Q: The target is a PaaI family thioesterase with this sequence: MNNLFENDDYCFVCGKSNPIGLKARIWNREGKALIDIKIPREYQGYRGVIHGGILSTLLDEAMIYAASSISAKAVTAKIEVKFLKPVLCEREIVVMGEVVKKKKNWVIAEGRIQYKGEKEDLCKGQALIKIWEA

The starting design is a 79-residue minibinder: GSEEIDAIVKALEKSLKEAKGSFSQTFELNGRTVDVYYFQSKLDPSKMILLILDGKPEKVAKSKEEALKVLRKILEKLQ

A model of the two together, with the target as the first chain:
């Protein structure tokens, strides 16, 4: 198999065919990515609060999509997440990813989660992402 | 009216001027929604401001001034 990292529409975040997936629509361009989404209670951790693992998954996806907008292939090597405030289920949230440093075979990306229309960061992420050409 | 548009454009101008990072801001006029997403970039000093009309991408502005002009044009079409 020549394409080890291949998308097949079953991604937990963006895959349309994954029956338990989030089915996020993701916009990306020029090292930036945007996810605008509402997470239902089925994905809660503590009552009414989105599970930290789900928040981490959203941050990872946004940062990967940001990297993928400037490289043919991208894979997360390391992710760090800071949970600053609880994020409630059933609220519209915005996840934004940005490439902030680029090297030959690596990028550093940052991510954040906010309630839509608000400016407070509820979570922040940073990732080391390996990149290469197809 | 034009007073509503002026108020909305001034609200975005204030948010962009005071921004301490990336953010989103939502405006409504005549039952229509304009979402603004501001990306503050450290890799490239240019800014990227995405404007979305009723959930569909309308324009990617590369400066605060361009974003304000684009927002005004969008809102004028909604009159």
């Amino acid at each position: 198999m020549n394409n080890l990292f291949e998308n097949d529409d079953y991604c937990f975040v963006c895959g349309k065919s994954n029956p338990i997936g989030l089915k996020a629509r993701i916009w990306n361009r020029e090292g930036k990515a945007l996810i605008d989404i509402k997470i239902p209670r089925e994905y809660q951790g503590y009552r009414g609060v989105i599970h930290g693992g789900i928040l981490s998954t959203l941050l990872d996806e946004a940062m990967i999509y940001a990297a993928s907008s400037i490289s043919a292939k991208a894979v997360t090597a390391k992710i760090e997440v800071k949970f600053l405030k609880p994020v409630l289920c059933e609220r519209e949230i915005v996840v934004m990813g940005e490439v902030v440093k680029k090297k030959k075979n690596w990028v550093i990306a940052e991510g954040r989660i906010q309630y839509k229309g608000e400016k407070e960061d509820l979570c922040k992420g940073q990732a080391l992402i390996k990149i290469w050409e197809a | 009216g034009s007073e509503e548009i002026d108020a909305i454009v001034k609200a975005l101008e204030k948010s962009l001027k005071e921004a301490k990072g990336s953010f989103s801001q939502t405006f409504e006029l005549n039952g229509r929604t304009v979402d603004v997403y501001y990306f503050q970039s450290k890799l490239d000093p240019s800014k990227m401001i995405l404007l979305i009309l009723d959930g569909k991408p309308e324009k990617v502005a590369k400066s605060k001034e361009e974003a304000l002009k684009v927002l005004r044009k969008i809102l004028e079409k909604l009159q």

Where do they meet?

A: The binder's strands lie against target strands bearing Trp27, Leu34, Val94 and Met96. Around this hydrophobic patch are charged target residues, including Arg29, Glu30, Asp36, Arg112, Lys116 and Lys119. All structures and outcomes here are computed predictions, with nothing measured in a lab.

Q: What happens when the binder takes Ser24 to Asp, Tyr38 to Asn, Leu43 to Phe and Lys62 to Asn?

A: This variant is predicted to be very harmful. In the starting design, Ser24 hydrogen-bonds to the target's Gly117 backbone and Tyr38 grazes its Met96. In the binder's loops, Leu43 rests on target Val100 and Lys101, and Lys62 forms a salt bridge with target Glu30. Asn cannot supply that charge, but the variant has no reliable placement, so its contacts are unknown.

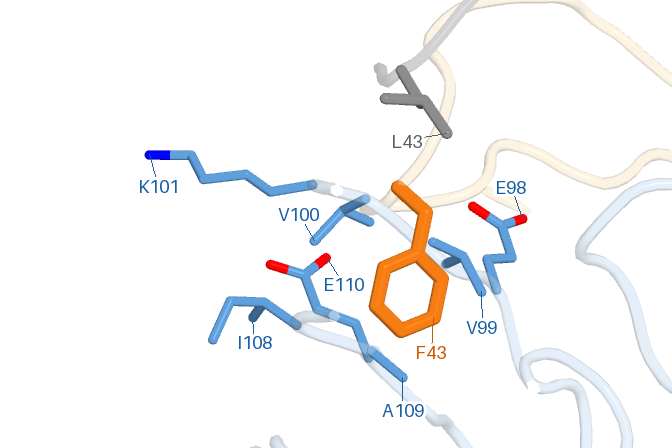
Leu43 to Phe is overlaid on the earlier pose near target Val100 and Lys101, with the old side chain gray, the new one orange and target residues blue. The close-ups each come from a single predicted structure, whose polar contacts are dashed; the description keeps to bonds found in a majority of the models.

Q: What about Gln25 to Gly, Tyr37 to Thr, Gly55 to Ala and Lys62 to Arg?

A: Binding is predicted to weaken sharply, and no dependable complex emerges. Gln25 and Gly55 only brush the target, and Arg keeps the charge of Lys62. Tyr37, on the second strand, covers target Leu34 and Val94 and hydrogen-bonds to Asp36. Thr is probably too short to do both, though Gly may also destabilize the first strand.

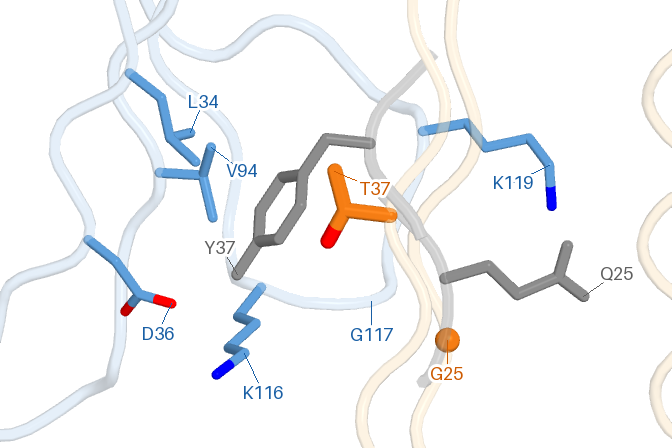
Tyr37 to Thr and Gln25 to Gly are overlaid on the earlier pose near target Leu34, Asp36, Val94 and Lys119.

Q: And Ser22 to Leu, Phe23 to Tyr, Thr26 to His and Leu50 to Ile?

A: Together they are predicted to be very harmful. The loop residue Ser22 sits against target Met96 and hydrogen-bonds to Glu98 and, through its backbone, Gln114. Phe23 leans on target Lys119, Thr26 skims target Lys116 and Gly117, and Leu50 meets target Trp27. Leu may crowd the space Ser22 occupies, but the new arrangement is too uncertain to tell.

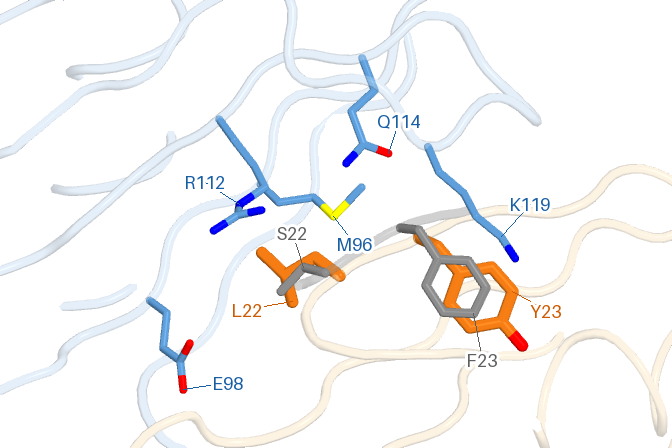
Ser22 to Leu and Phe23 to Tyr appear with target Met96, Glu98, Gln114 and Lys119.

Q: How do Ser24 to Thr, Thr26 to Val, Phe39 to Tyr and Lys62 to Arg fare?

A: They are predicted to weaken binding greatly. Phe39, on the second strand, nestles among target Trp27, Lys32, Ala33, Met96 and Glu98. Tyr hydrogen-bonds to the target's Ala33 backbone but packs only against its Lys32 and Met96. Arg62 keeps the bridge to target Glu30 while bringing positive charge near target Arg29. Either drawback might outweigh the new packing of Thr24, Val26 and Met48 against target Val94, Lys116 and Trp27, respectively.

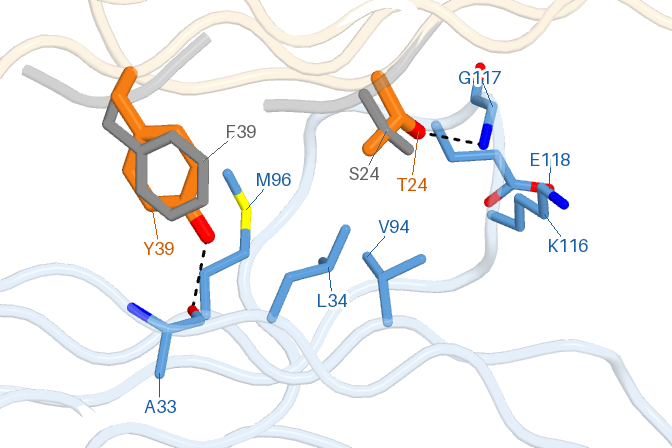
Phe39 to Tyr and Ser24 to Thr are shown with target Ala33, Val94, Met96 and Gly117.

Q: What comes of Gly21 to Ser, Ser22 to Glu, Ser24 to Thr and Pro57 to Phe?

A: The set is predicted to be very harmful, leaving the binder's position unresolved. Gly21 starts out just touching target Arg112, and Pro57 has no steady partner. Ser22 hydrogen-bonds to target Glu98, so Glu there could turn an attraction into repulsion, although its effect is not isolated.

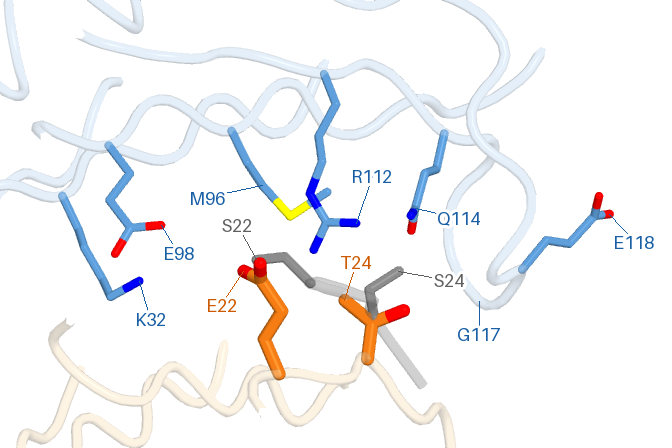
Ser22 to Glu and Ser24 to Thr appear beside target Met96, Glu98 and Gly117.

Q: What about Ser15 to Glu, Gln25 to Lys, Tyr37 to Arg and Phe39 to Ile?

A: Predicted binding is far weaker, with no trustworthy placement. The variant gives up Ser15, which hydrogen-bonds from the first helix to target Lys119, and both aromatic rings over the hydrophobic patch. Losing the rings is a plausible cause.

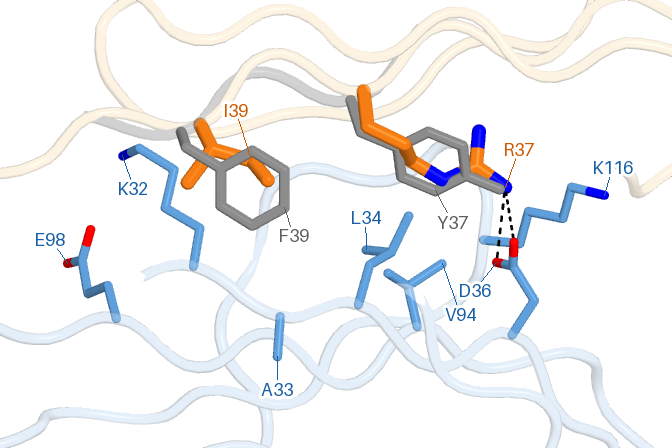
Phe39 to Ile and Tyr37 to Arg are drawn with target Lys32, Leu34, Asp36 and Val94.

Q: And just Tyr37 to Arg with Phe39 to Val?

A: This pair is also predicted to be very harmful, and its contacts cannot be read reliably. Arg could in principle pair with target Asp36, but a flexible charged chain and a small Val probably cover target Leu34, Val94 and Met96 poorly. The starting design remains the best design so far.

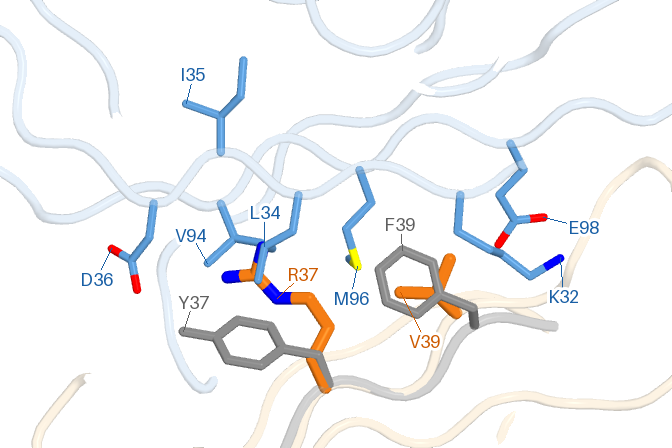
Phe39 to Val and Tyr37 to Arg are overlaid on the earlier pose near target Leu34, Asp36, Val94 and Met96.

Q: What do Gly21 to Ser and Tyr38 to Val do?

A: They are predicted to strengthen binding. Where Gly21 only grazes target Arg112, Ser forms a hydrogen bond from the loop. Val38 makes as little contact with target Met96 as Tyr does, though its branched shape suits a strand. Either may contribute, and the earlier variant containing Ser21 may have suffered from its other replacements. Both carry forward into the best design so far.

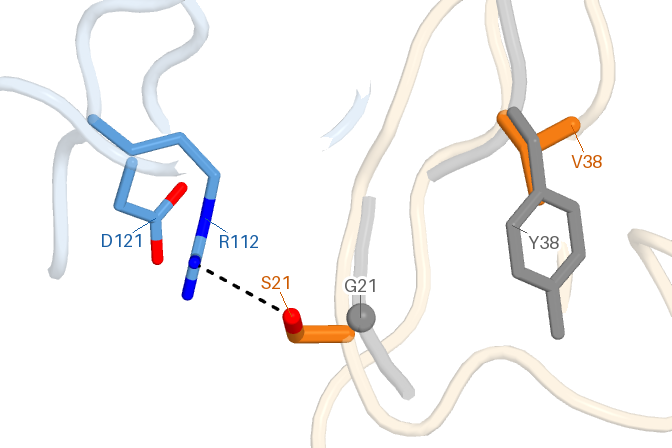
Gly21 to Ser and Tyr38 to Val are shown with target Arg112 and Asp121.

Q: On that design, what about Thr26 to Val and Asp44 to Asn?

A: The pair is predicted to be helpful. Val26 swaps a hydroxyl for a methyl and settles against target Lys116, whose long side chain offers nonpolar surface. Asp44 hardly reaches target Lys32, whereas Asn, which can donate a hydrogen bond, links this loop to the target's Val99 backbone. Elsewhere, Tyr37 gains a hydrogen bond to target Lys116, Phe39 loses contact with target Glu98, and Asp35 nears the like-charged target Asp36. Both replacements are kept.

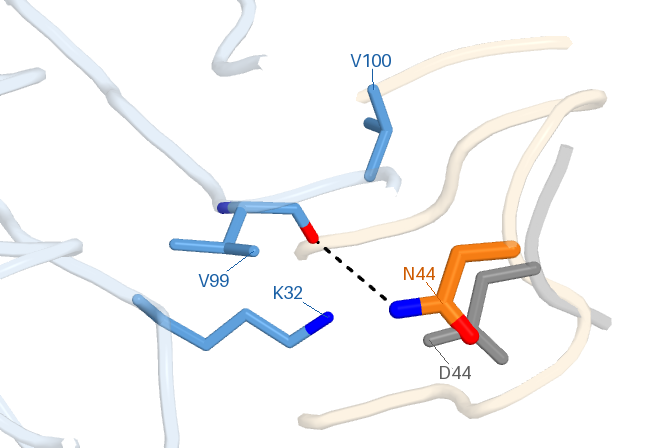
Asp44 to Asn appears with target Lys32, Val99 and Val100.

Q: How about Ile8 to Lys, Ile52 to Phe, Pro57 to Glu and Glu58 to Gln?

A: These are predicted to strengthen binding. None of the old residues touches the target steadily. Phe52 now reaches from the third strand to target Trp27 and Leu34, while Glu57, on the fourth, hydrogen-bonds to target Trp27 and forms a salt bridge with Arg29. Lys8 and Gln58 make no steady contact, so the larger ring and the new acid are the likelier contributors. In exchange, Phe39 leaves target Trp27, and Tyr37 and Ser41 lose hydrogen bonds to target Lys116 and Glu110, respectively. All four replacements join the best design so far.

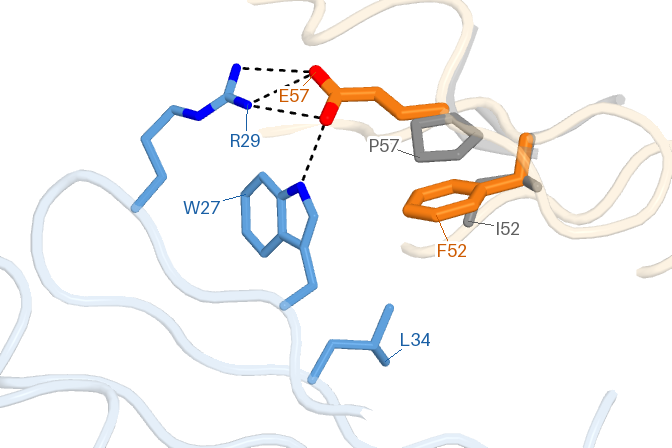
Ile52 to Phe and Pro57 to Glu are drawn with target Trp27, Arg29 and Leu34.

Q: What follows from Ser15 to Lys and Gly55 to Glu?

A: They are predicted to be harmful. Lys15 loses the hydrogen bond from Ser to target Lys119, perhaps through charge repulsion, and merely brushes target Gly117. The binder's Ala19 also comes off that lysine. Gly55 by now makes a backbone hydrogen bond to target Arg25, which Glu lacks despite its complementary charge, so this loop may depend on glycine's flexibility.

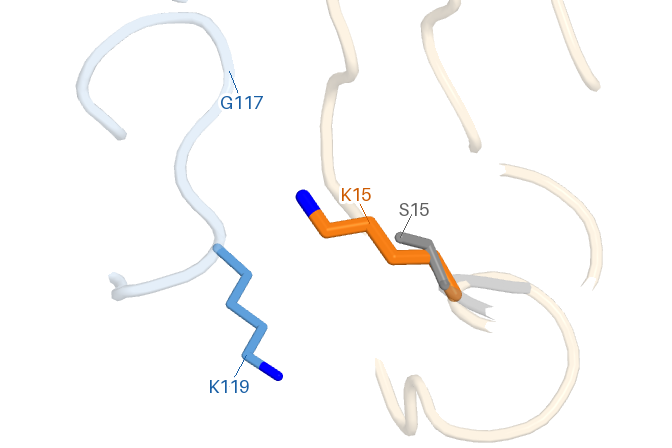
Ser15 to Lys is shown near target Gly117 and Lys119.

Q: And Phe39 to Gln with Leu50 to Tyr?

A: Binding is predicted to weaken greatly. Gln39 still lies against target Lys32 and Met96 and adds hydrogen bonds to the backbone of Ala33 and Gly97, but these may be poor compensation for a hydrophobic ring. On the third strand, Tyr50 meets target Leu34 in place of Trp27. Despite some new contacts nearby, the binder's Ala19, Ser21 and Met48 lose their hold on target Lys119, Arg112 and Trp27, respectively.

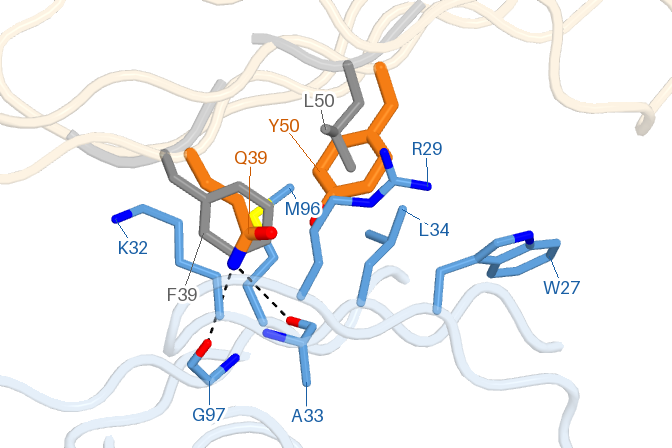
Phe39 to Gln and Leu50 to Tyr appear with target Trp27, Ala33, Leu34, Met96 and Gly97.

Q: What about Leu29 to Phe, Val38 to Tyr, Leu43 to Glu and Glu57 to Ile?

A: This variant is predicted to be harmful. Ile57 cannot keep the polar links to target Trp27 and Arg29. Glu43 rests on target Val100 as Leu does, but puts negative charge near target Glu110. Either could explain the decline, while contacts at binder positions 29 and 38 are unchanged.

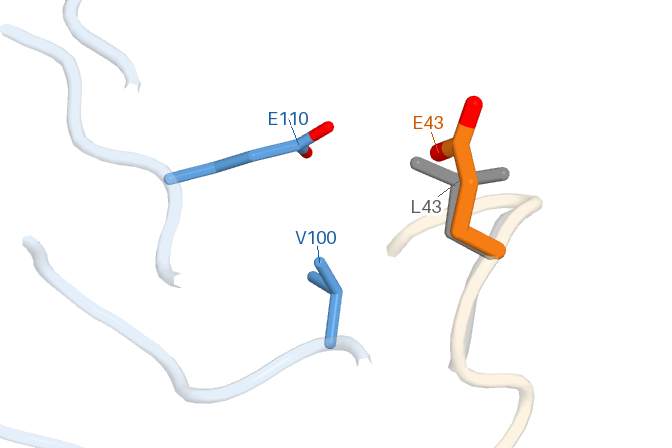
Leu43 to Glu is drawn with target Val100 and Glu110.

Q: How do Phe23 to Trp, Phe39 to Asp, Asn44 to Ala and Phe52 to Tyr fare?

A: They are predicted to be very harmful, and the binder finds no convincing position. Asp39 would put a charge where Phe packs against target Ala33 and Met96, and Ala44 lacks the amide that suits the target's Val99 backbone. Both are plausible costs, but they cannot be separated from the altered rings beside target Lys119 and Trp27.

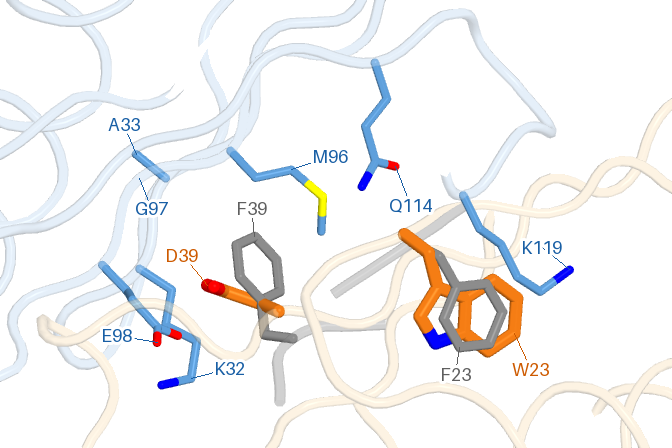
Phe39 to Asp and Phe23 to Trp are overlaid on the earlier pose near target Lys32, Met96, Glu98 and Lys119.

Q: What do Ser22 to Ala and Glu57 to Arg do?

A: The pair is predicted to weaken binding. Ala22 preserves the packing against target Met96 and the backbone hydrogen bond to Gln114. That points toward Arg57, which replaces the salt bridge to target Arg29 with a like charge and drops the hydrogen bond to Trp27. Phe52 also parts from target Trp27, and Ala19 from target Lys119.

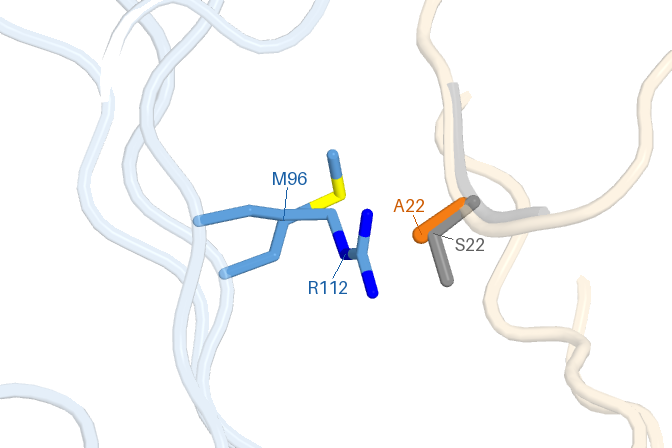
Ser22 to Ala is shown with target Met96 and Arg112.

Q: And Phe39 to Gln with Leu43 to Val?

A: They are predicted to be very harmful. Gln39 again trades the ring for hydrogen bonds to the target backbone at Ala33 and Gly97, and the shorter Val43 scarcely reaches target Val100. Ala19 and Ser21 lose target Lys119 and Arg112. Both Gln39 variants fare poorly, which suggests the ring matters, although neither changes it alone.

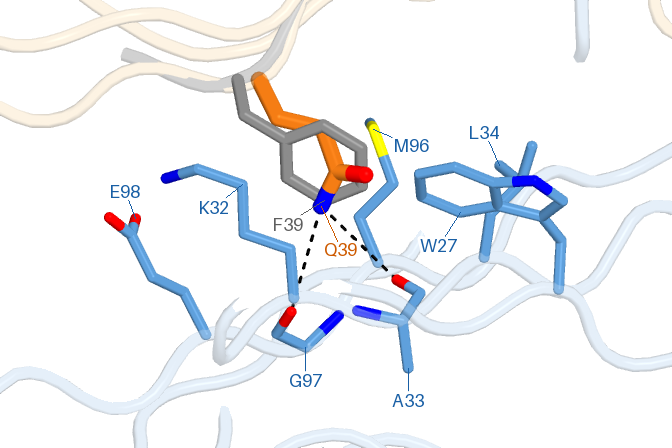
Phe39 to Gln appears among target Lys32, Ala33, Met96 and Gly97.

Q: Which design is best overall?

A: It combines Ile8 to Lys, Gly21 to Ser, Thr26 to Val, Tyr38 to Val, Asp44 to Asn, Ile52 to Phe, Pro57 to Glu and Glu58 to Gln. It is predicted to bind far better than the start, with a confidently modelled interface.

Its sequence is: GSEEIDAKVKALEKSLKEAKSSFSQVFELNGRTVDVYVFQSKLNPSKMILLFLDGKEQKVAKSKEEALKVLRKILEKLQ

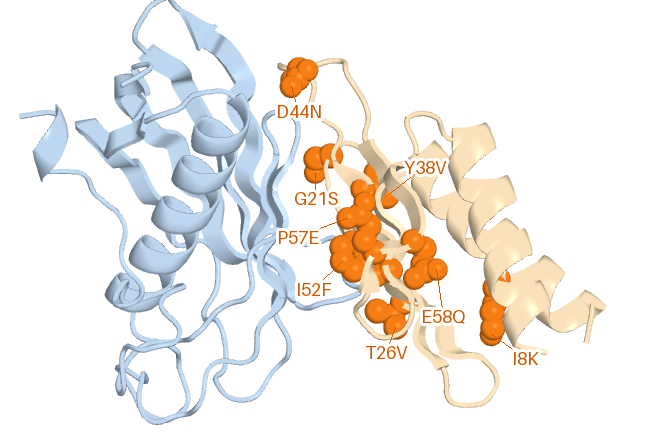
The whole final complex shows the target in pale blue and the binder in pale orange, with side chains that differ from the start as orange spheres.

Q: What does this target want from a binder?

A: The predictions favor a hydrophobic strand face, with binder Tyr37, Phe39, Met48, Leu50 and Phe52 covering target Trp27, Leu34, Val94 and Met96. Beside it, they favor nonpolar Val26 and Leu43 against target Lys116 and Val100.

Around the rim, they favor complementary charges, with binder Asp35, Glu57 and Lys62 facing target Lys116, Arg29 and Glu30, respectively. Small polar side chains at Ser15, Ser21, Ser24 and Asn44 supply hydrogen bonds, as does the backbone of Gly55.

Because the replacements come in groups, individual roles remain inferences. Still, the predictions disfavor every variant that replaces Tyr37 or Phe39, even when it gains hydrogen bonds, as well as those that put a positive charge beside target Arg29 or a negative one beside target Glu110.